Mutations in a minibinder against a TPM domain-containing protein

The target is a TPM domain-containing protein from Gammaproteobacteria.

Target sequence: MTVIKRIFTNLFSGWFQLRRSFPAPLLDEISQAIGTGEAQHIGEVRFAIEARLSIVDVLAGVTSRSRAEQVFAEQGVWDTEHNSGILIYLLLAEHRVEIVADRGISRYVEQEQWDAICSRMCKHFAQGLWRQGSLEAINQVHGLLRPYLANLQVSNPNELPDQPIIL

Starting binder: LAHLTEDERVQLTLKAKNARLQALKRRKAALLAAAEDIDEVDRQIREVIQQMVDVLRPHLGIASFDWDNFPN

The two are predicted to dock like this:
């Protein structure tokens, strides 16, 4: 996507799109899905939804990928005892999904497994199926992380908030 | 200065940068409450976040998809 196209895309997107696609009841369901699945493994899942990038950020060359890295850093997704944080990041204006996994997970999970989750998420989102795409992706992430139960809960559970991050 | 793994060194670096980030955020909140200019603190916040990203990037696994242009 060209810079000029990105400027117009981000100018014409906003909180109305976000609220229509991710109303409060869906955000509550996402939070519950994260919390329920985290009982089964030591991974910490965060879900972030950003409506659009600022025009300053677009002109500075910020991509959805680099933005997901910034969100991962700023929201403390790295701050887990076992380096087992995962961020699912959506940039609604640009139709982008990013899944960002910390060291304790990326060493064990093949790239093709992440790519398969993203691809299925994208199929749903292309059809406007925000709820199904989000909940299935969270479920699939929990399924990939479940082997961490074999490493057992340590005495020091480190939990990130389950609530989606709205940007 | 004991022997530290690479993961432990990364975590300590991130904790130090995060401590500075949180201090800057508190300073920004105080400036906003006093209706004062936040531009320099905002710049420093963005700088610290980028430093944390630079530390993290070699260690993260990332999958990126565009839902308008993905394979079947």
């Amino acid at each position: 996507m060209t810079v000029i196209k990105r400027i117009f895309t981000n100018l014409f997107s906003g909180w109305f799109q976000l609220r229509r696609s991710f109303p409060a009841p869906l955000l509550d369901e996402i939070s519950q899905a994260i919390g329920t699945g985290e009982a089964q493994h030591i991974g910490e899942v965060r879900f972030a939804i950003e409506a659009r990038l600022s025009i300053v950020d677009v002109l500075a060359g910020v991509t959805s990928r680099s933005r997901a890295e910034q969100v991962f850093a700023e929201q403390g997704v790295w701050d887990t005892e076992h380096n087992s944080g995962i961020l699912i990041y959506l940039l609604l204006a640009e139709h982008r999904v990013e899944i960002v996994a910390d060291r304790g997970i990326s060493r064990y999970v093949e790239q093709e497994q992440w790519d398969a989750i993203c691809s299925r998420m994208c199929k749903h989102f292309a059809q406007g199926l925000w709820r199904q795409g989000s909940l299935e992706a969270i479920n699939q992430v929990h399924g990939l992380l479940r082997p961490y139960l074999a490493n057992l809960q340590v005495s020091n559970p480190n939990e990130l908030p389950d609530q989606p991050i709205i940007l | 200065l004991a022997h530290l793994t690479e993961d432990e060194r990364v975590q300590l670096t991130l904790k130090a940068k995060n401590a500075r980030l949180q201090a800057l955020k508190r300073r920004k909140a105080a400036l906003l409450a006093a209706a004062e200019d936040i531009d320099e603190v905002d710049r420093q916040i963005r700088e610290v976040i980028q430093q944390m990203v630079d530390v993290l990037r070699p260690h993260l696994g990332i999958a990126s998809f565009d839902w308008d242009n993905f394979p079947n």

All structures here are predicted, and each effect comes from comparing modelled interfaces rather than from measurement.

Round 1. Met52Phe and Phe65Asp together are predicted to weaken binding greatly, so the starting binder remains the incumbent. In the binder's second helix, Phe52 covers target Ala73 and Trp78 as methionine did. On its strand, Phe65 lay against target Asp115, Cys118, Ser119 and Cys122; Asp65 keeps both cysteine contacts and hydrogen-bonds to Ser119. Replacing a ring with a negative charge near target Asp115 is a plausible cost, though Phe52 may contribute.

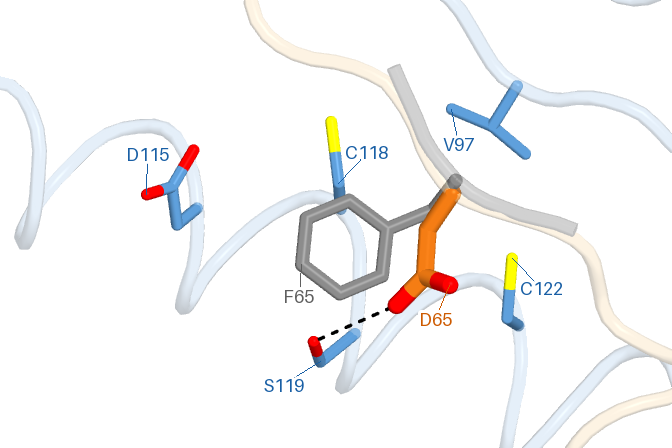
Phe65Asp beside target Asp115, Cys118, Ser119 and Cys122, with the old side chain gray, the new one orange and target residues blue. Here and below, any dashes link polar atoms that lie close in one sampled model; the description keeps to bonds found in a majority of the models.

Round 2. With Leu14Phe and Phe65Tyr, computed binding goes up, and both mutations are carried forward. Phe14, in the binder's first helix, takes over leucine's contact with target Trp78. Tyr65 keeps the backbone hydrogen bond to target Val97 and lies against Asp115, Cys118 and Cys122. A ring with a hydroxyl may suit that partly polar surface, but this round does not separate the two mutations.

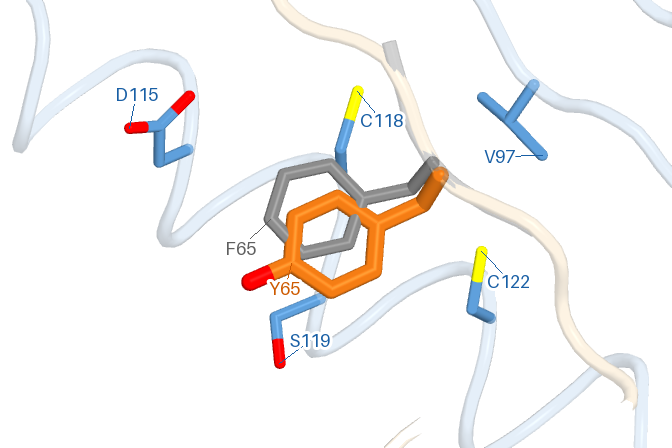
Phe65Tyr with target Val97, Asp115, Cys118 and Cys122.

Round 3. Tyr65Asp with Trp67His is predicted to be very harmful, and the incumbent stays. The variant cannot be placed reliably on the target, so its contacts are unknown. In the incumbent, Trp67 reaches from the loop after the strand into a pocket that includes target Leu92, Val97, Cys122, Phe125 and Trp130. Smaller, more polar histidine probably fills it poorly, while the binder also loses its ring at position 65.

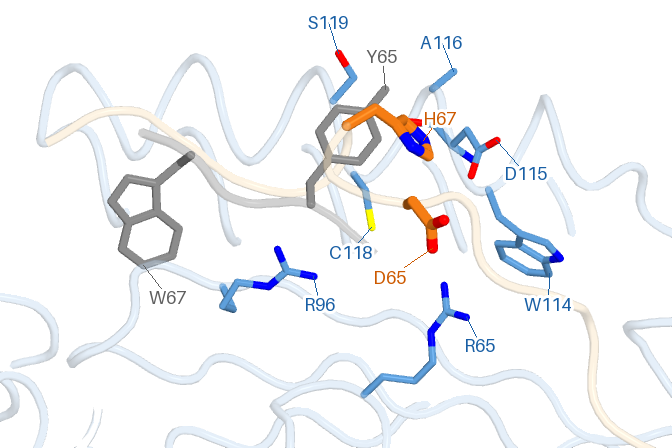
Trp67His and Tyr65Asp laid onto the incumbent's pose, near target Arg96, Trp114, Asp115 and Cys118.

Round 4. Gly61Phe and Asp66Trp leave computed binding about level, and neither is kept. Phe61 preserves the binder strand's backbone bond to target Ala101 and adds contacts with Ser106, Gln111 and Trp114. Trp66 rests on target Arg96 as aspartate did. Meanwhile binder Asp68 lets go of target His95, which may offset any gain from the larger side chains.

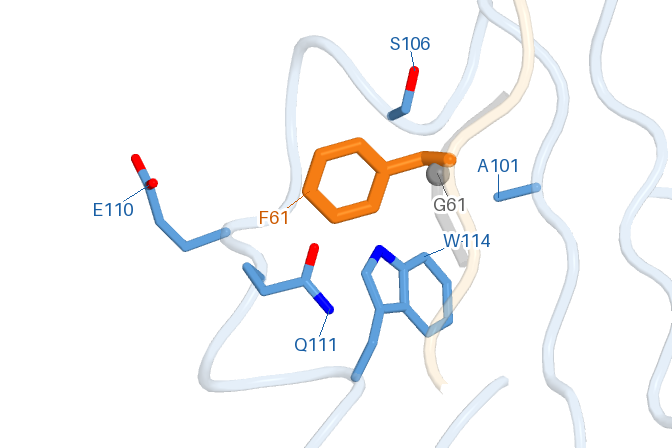
Gly61Phe among target Ala101, Ser106, Gln111 and Trp114.

Round 5. The variant with Arg57Lys and Tyr65Ile is predicted to bind far more weakly and is set aside. Its position on the target is uncertain. In the incumbent, Arg57 of the second helix forms a salt bridge with target Glu69. Lysine retains the charge, whereas branched isoleucine cannot reproduce tyrosine's flat face against target Asp115 and Cys118. Position 65 is therefore the likelier cause, though this is an inference.

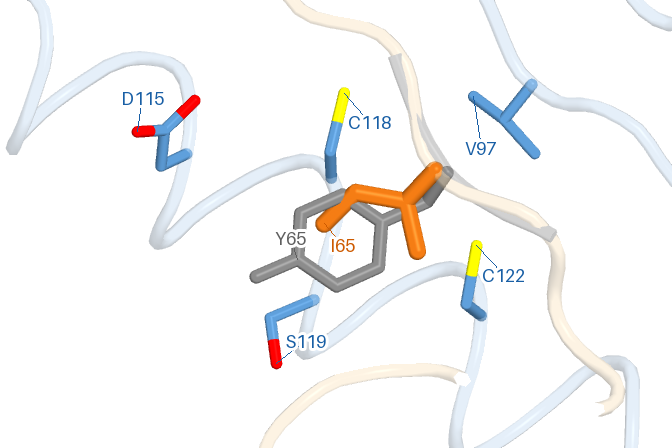
Tyr65Ile with target Val97, Asp115, Cys118 and Cys122.

Round 6. Val10Ile and Phe70Pro are predicted to strengthen binding, and both enter the incumbent. Binder residue 10 only grazes target Arg103 before and after. In the binder's last loop, Phe70 touched target Cys122, Lys123 and Ala126, while Pro70 meets only Lys123. Elsewhere, salt bridges appear from binder Asp7 to target Arg103 and from binder Lys15 to target Asp79. Proline may help by restricting the loop, but neither mutation is tested alone.

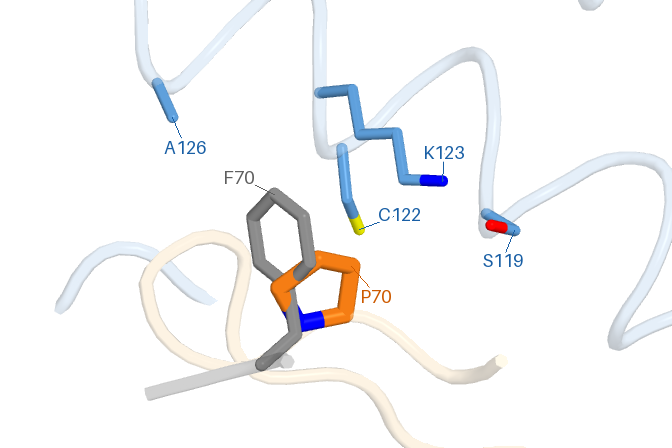
Phe70Pro near target Ser119, Cys122, Lys123 and Ala126.

Round 7. Phe14Tyr alone is predicted to be harmless, with no gain, so the incumbent keeps phenylalanine. Either ring sits against target Ala73 and Trp78, and the added hydroxyl finds no hydrogen-bond partner on the target.

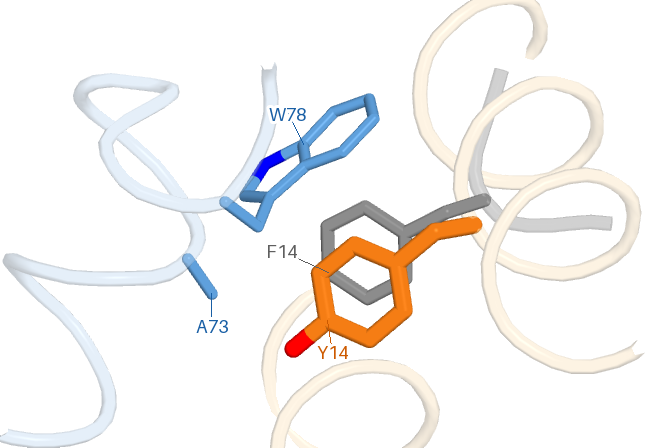
Phe14Tyr beside target Ala73 and Trp78.

Round 8. Under Tyr65Phe and Trp67Val, computed binding goes down sharply, and the pair is dropped. No dependable model of this complex emerges. Phenylalanine lacks the hydroxyl of Tyr65, a residue that by now hydrogen-bonds to target Gln111 and Asp115. However, the starting binder docks with Phe65, so suspicion falls mainly on valine, which is hydrophobic but probably too small for the tryptophan pocket.

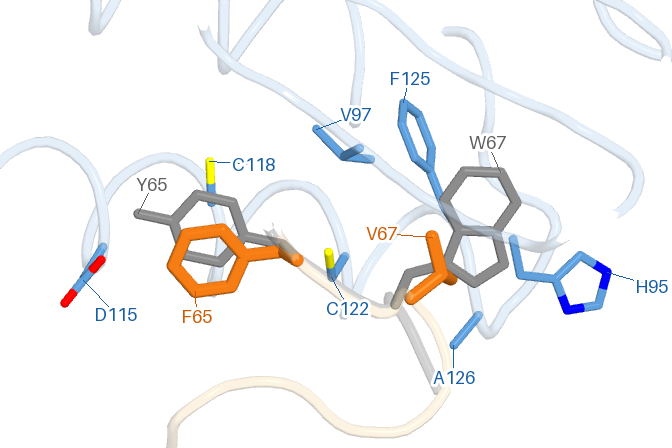
Trp67Val and Tyr65Phe with target His95, Val97, Asp115, Cys122 and Phe125.

Round 9. Ile49His plus Gly61Phe is predicted to weaken binding severely, leaving the incumbent in place. Ile49, in the binder's second helix, lay against target Gln70 and Glu74; histidine retains only Glu74, and nearby binder Met52 loses target Ala73. Phe61 makes much the same contacts as in round 4, where it was tolerated. That points to His49 disturbing the helix packing, although the backgrounds differ.

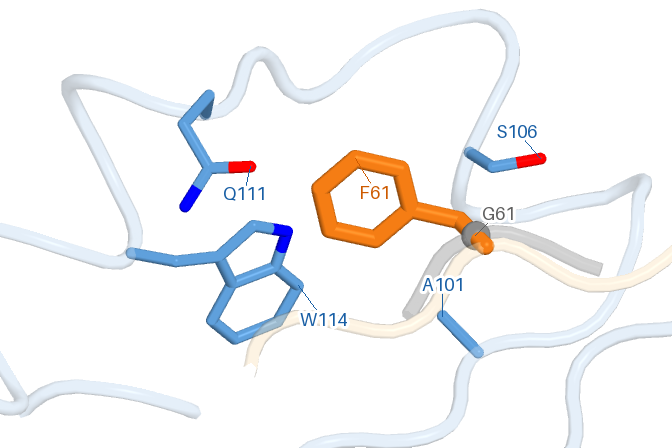
Gly61Phe with target Ala101, Ser106, Gln111 and Trp114.

Round 10. With Phe14Leu, the binder is predicted to bind more tightly and becomes the incumbent. The restored leucine keeps target Trp78 and gives up Ala73, which binder Leu56 now touches. The smaller side chain may let the helices settle better. This also suggests that Tyr65 supplied the gain in round 2.

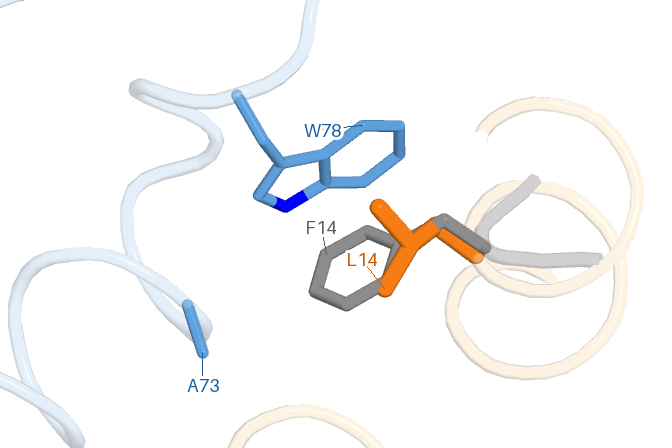
Phe14Leu beside target Ala73 and Trp78.

Round 11. Leu14Phe combined with Leu60Ser is predicted to be harmful and is not adopted. Leu60, in the loop before the binder's strand, nestles against target Phe72, Val100 and Asp102, whereas serine only brushes Val100, Ala101 and Ser106. Lost hydrophobic packing probably matters. Yet Phe14, again on target Trp78, undoes the previous gain, so serine's share is unclear.

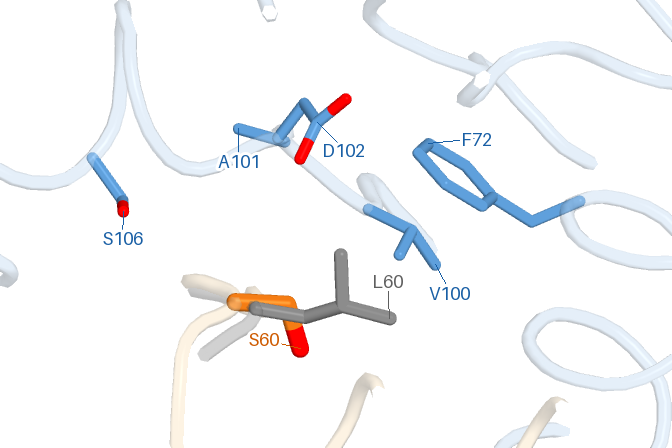
Leu60Ser among target Phe72, Val100, Asp102 and Ser106.

Round 12. Ala63Met makes little difference to computed binding, and alanine stays. This binder strand position keeps its backbone bond to target Ile99 and its contact with Trp114. Methionine adds packing against Ile99, but binder Tyr65 loses target Trp114, so one contact may simply replace another.

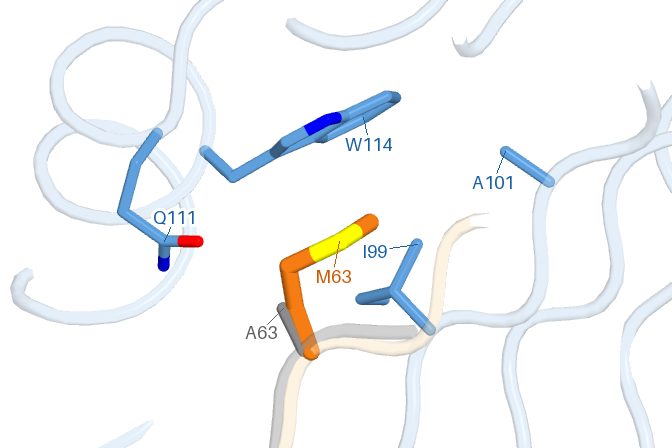
Ala63Met near target Ile99 and Trp114.

Round 13. Asp7Glu and Asn18Thr, both in the binder's first helix, are predicted to weaken binding greatly and are rejected. Asp7 formed salt bridges with target Arg103 and Arg107; the longer glutamate keeps Arg103 and hydrogen-bonds to Asn83. Asn18 rested on target Trp78, which threonine scarcely reaches. Binder Gln11 also loses its bond to target Arg103. Either mutation could be responsible, and threonine's branching may also suit the helix poorly.

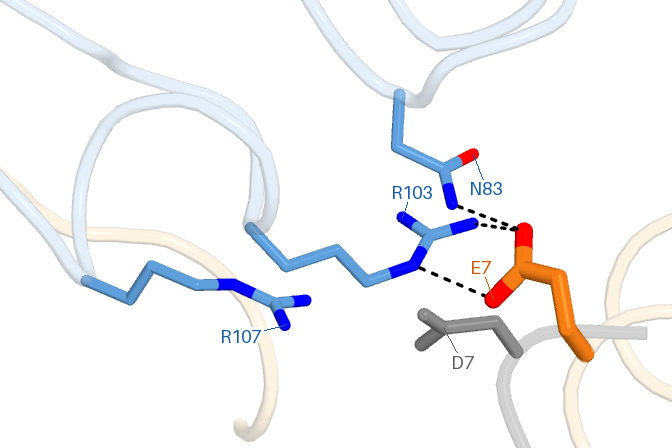
Asp7Glu with target Asn83, Arg103 and Arg107.

Round 14. Leu1Gln with His59Arg is predicted to be neutral, and the incumbent stands. Binder residue 1 has no lasting target contact in either form. In the binder's loop, Arg59 keeps histidine's contact with target Arg103 and adds a salt bridge to Asp102 and a hydrogen bond to Asn83. Losses elsewhere, including the bridge from binder Asp7 to target Arg107, may cancel these additions.

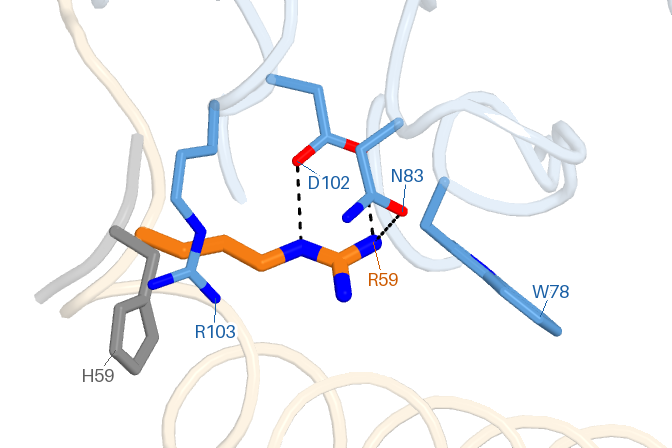
His59Arg among target Asn83, Asp102 and Arg103.

Round 15. After Gln11Trp, computed binding is essentially unchanged, and the mutation is not retained. Glutamine hydrogen-bonded to target Arg103 and the backbone of Trp78. Tryptophan instead leans on target Trp78 and bonds to Asp79, apparently an even trade.

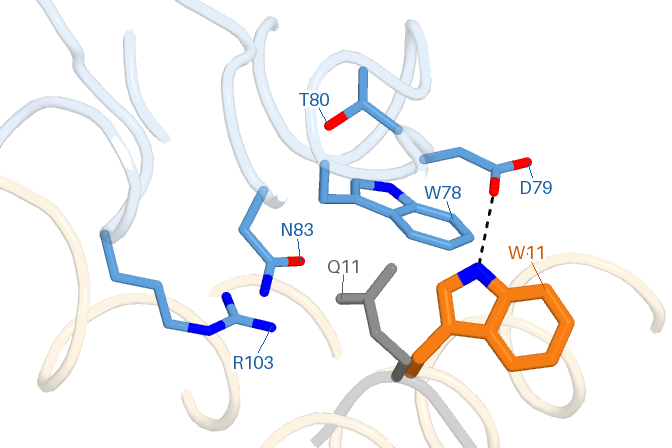
Gln11Trp beside target Trp78, Asp79 and Arg103.

Round 16. Asp7Ala and Ile62Val are predicted to be harmless but do not displace the incumbent. Alanine forfeits the salt bridges to target Arg103 and Arg107. On the binder's strand, valine keeps target Arg65 and Val100 but loses Glu69. Unless valine compensates, the bridges seem dispensable, so round 13 more likely reflects Thr18 or an awkward fit of glutamate.

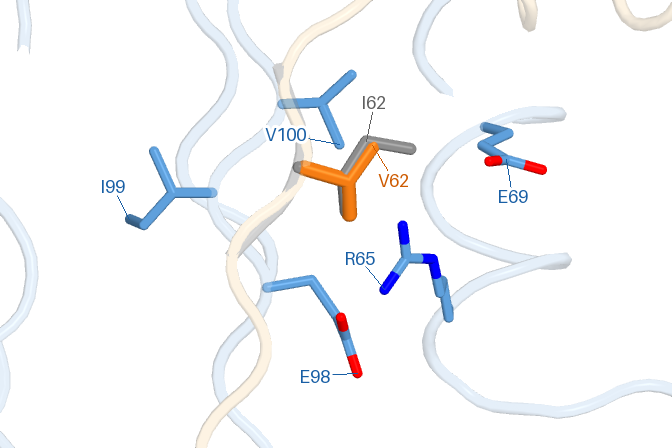
Ile62Val with target Arg65, Glu69 and Val100.

Round 17. Gln11Arg and Asp66Ser leave predicted binding much as it was, and neither is carried forward. Binder Arg11 exchanges glutamine's bonds for a salt bridge to target Asp79 and a bond to the Thr80 backbone. Binder Ser66 stays on target Arg96 and bonds to the His95 backbone. Both positions appear to accept varied chemistry.

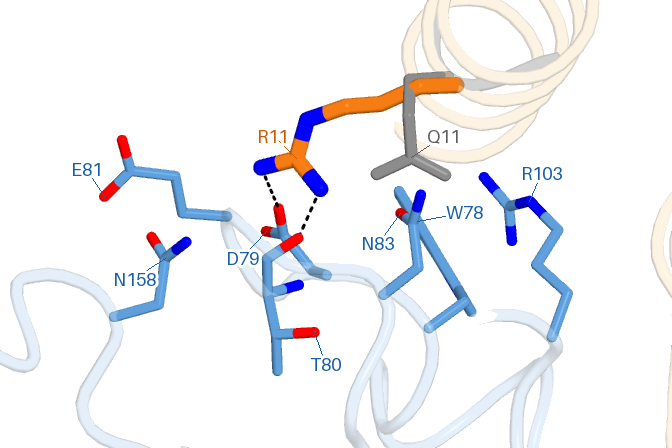
Gln11Arg near target Trp78, Asp79, Thr80 and Arg103.

The best design is the incumbent from round 10. It carries Val10Ile, Phe65Tyr and Phe70Pro, has a confidently modelled interface, and is predicted to bind far more tightly than the starting binder.

Final binder: LAHLTEDERIQLTLKAKNARLQALKRRKAALLAAAEDIDEVDRQIREVIQQMVDVLRPHLGIASYDWDNPPN

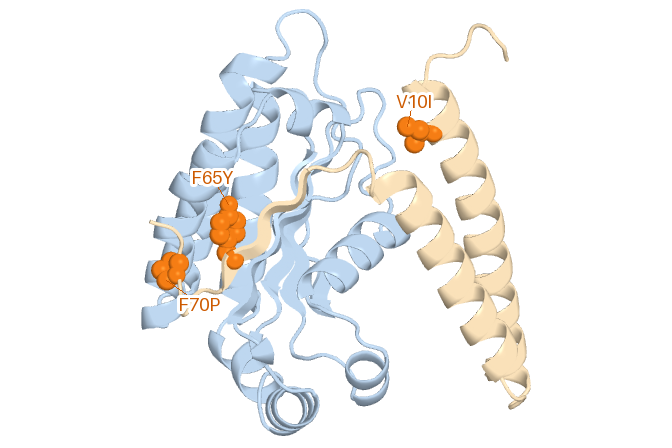
The final complex, with the target pale blue, the binder pale orange and side chains that differ from the start as orange spheres.

The predictions favor a binder strand whose backbone at positions 61, 63 and 65 pairs with target Ala101, Ile99 and Val97. They favor an aromatic residue at binder position 65, probably best as tyrosine, and tryptophan at 67 in the neighboring hydrophobic pocket. Every variant with aspartate or isoleucine at 65, or a smaller residue at 67, is predicted to bind far more weakly, although each carries two mutations. Binder Pro70 and Ile10 are favored as a pair.

On the helical side, the models favor binder Leu14 over phenylalanine against target Trp78. With less certainty, they support keeping binder Asn18 on that same tryptophan, Ile49 against target Gln70 and Glu74, and Leu60 against target Phe72 and Val100. Binder Glu7, Thr18, His49 and Ser60 appear only in variants with lower computed binding and are best avoided. Extra bulk or new polar bonds at binder positions 11, 59, 61, 63 and 66 bring no predicted gain in the combinations tried.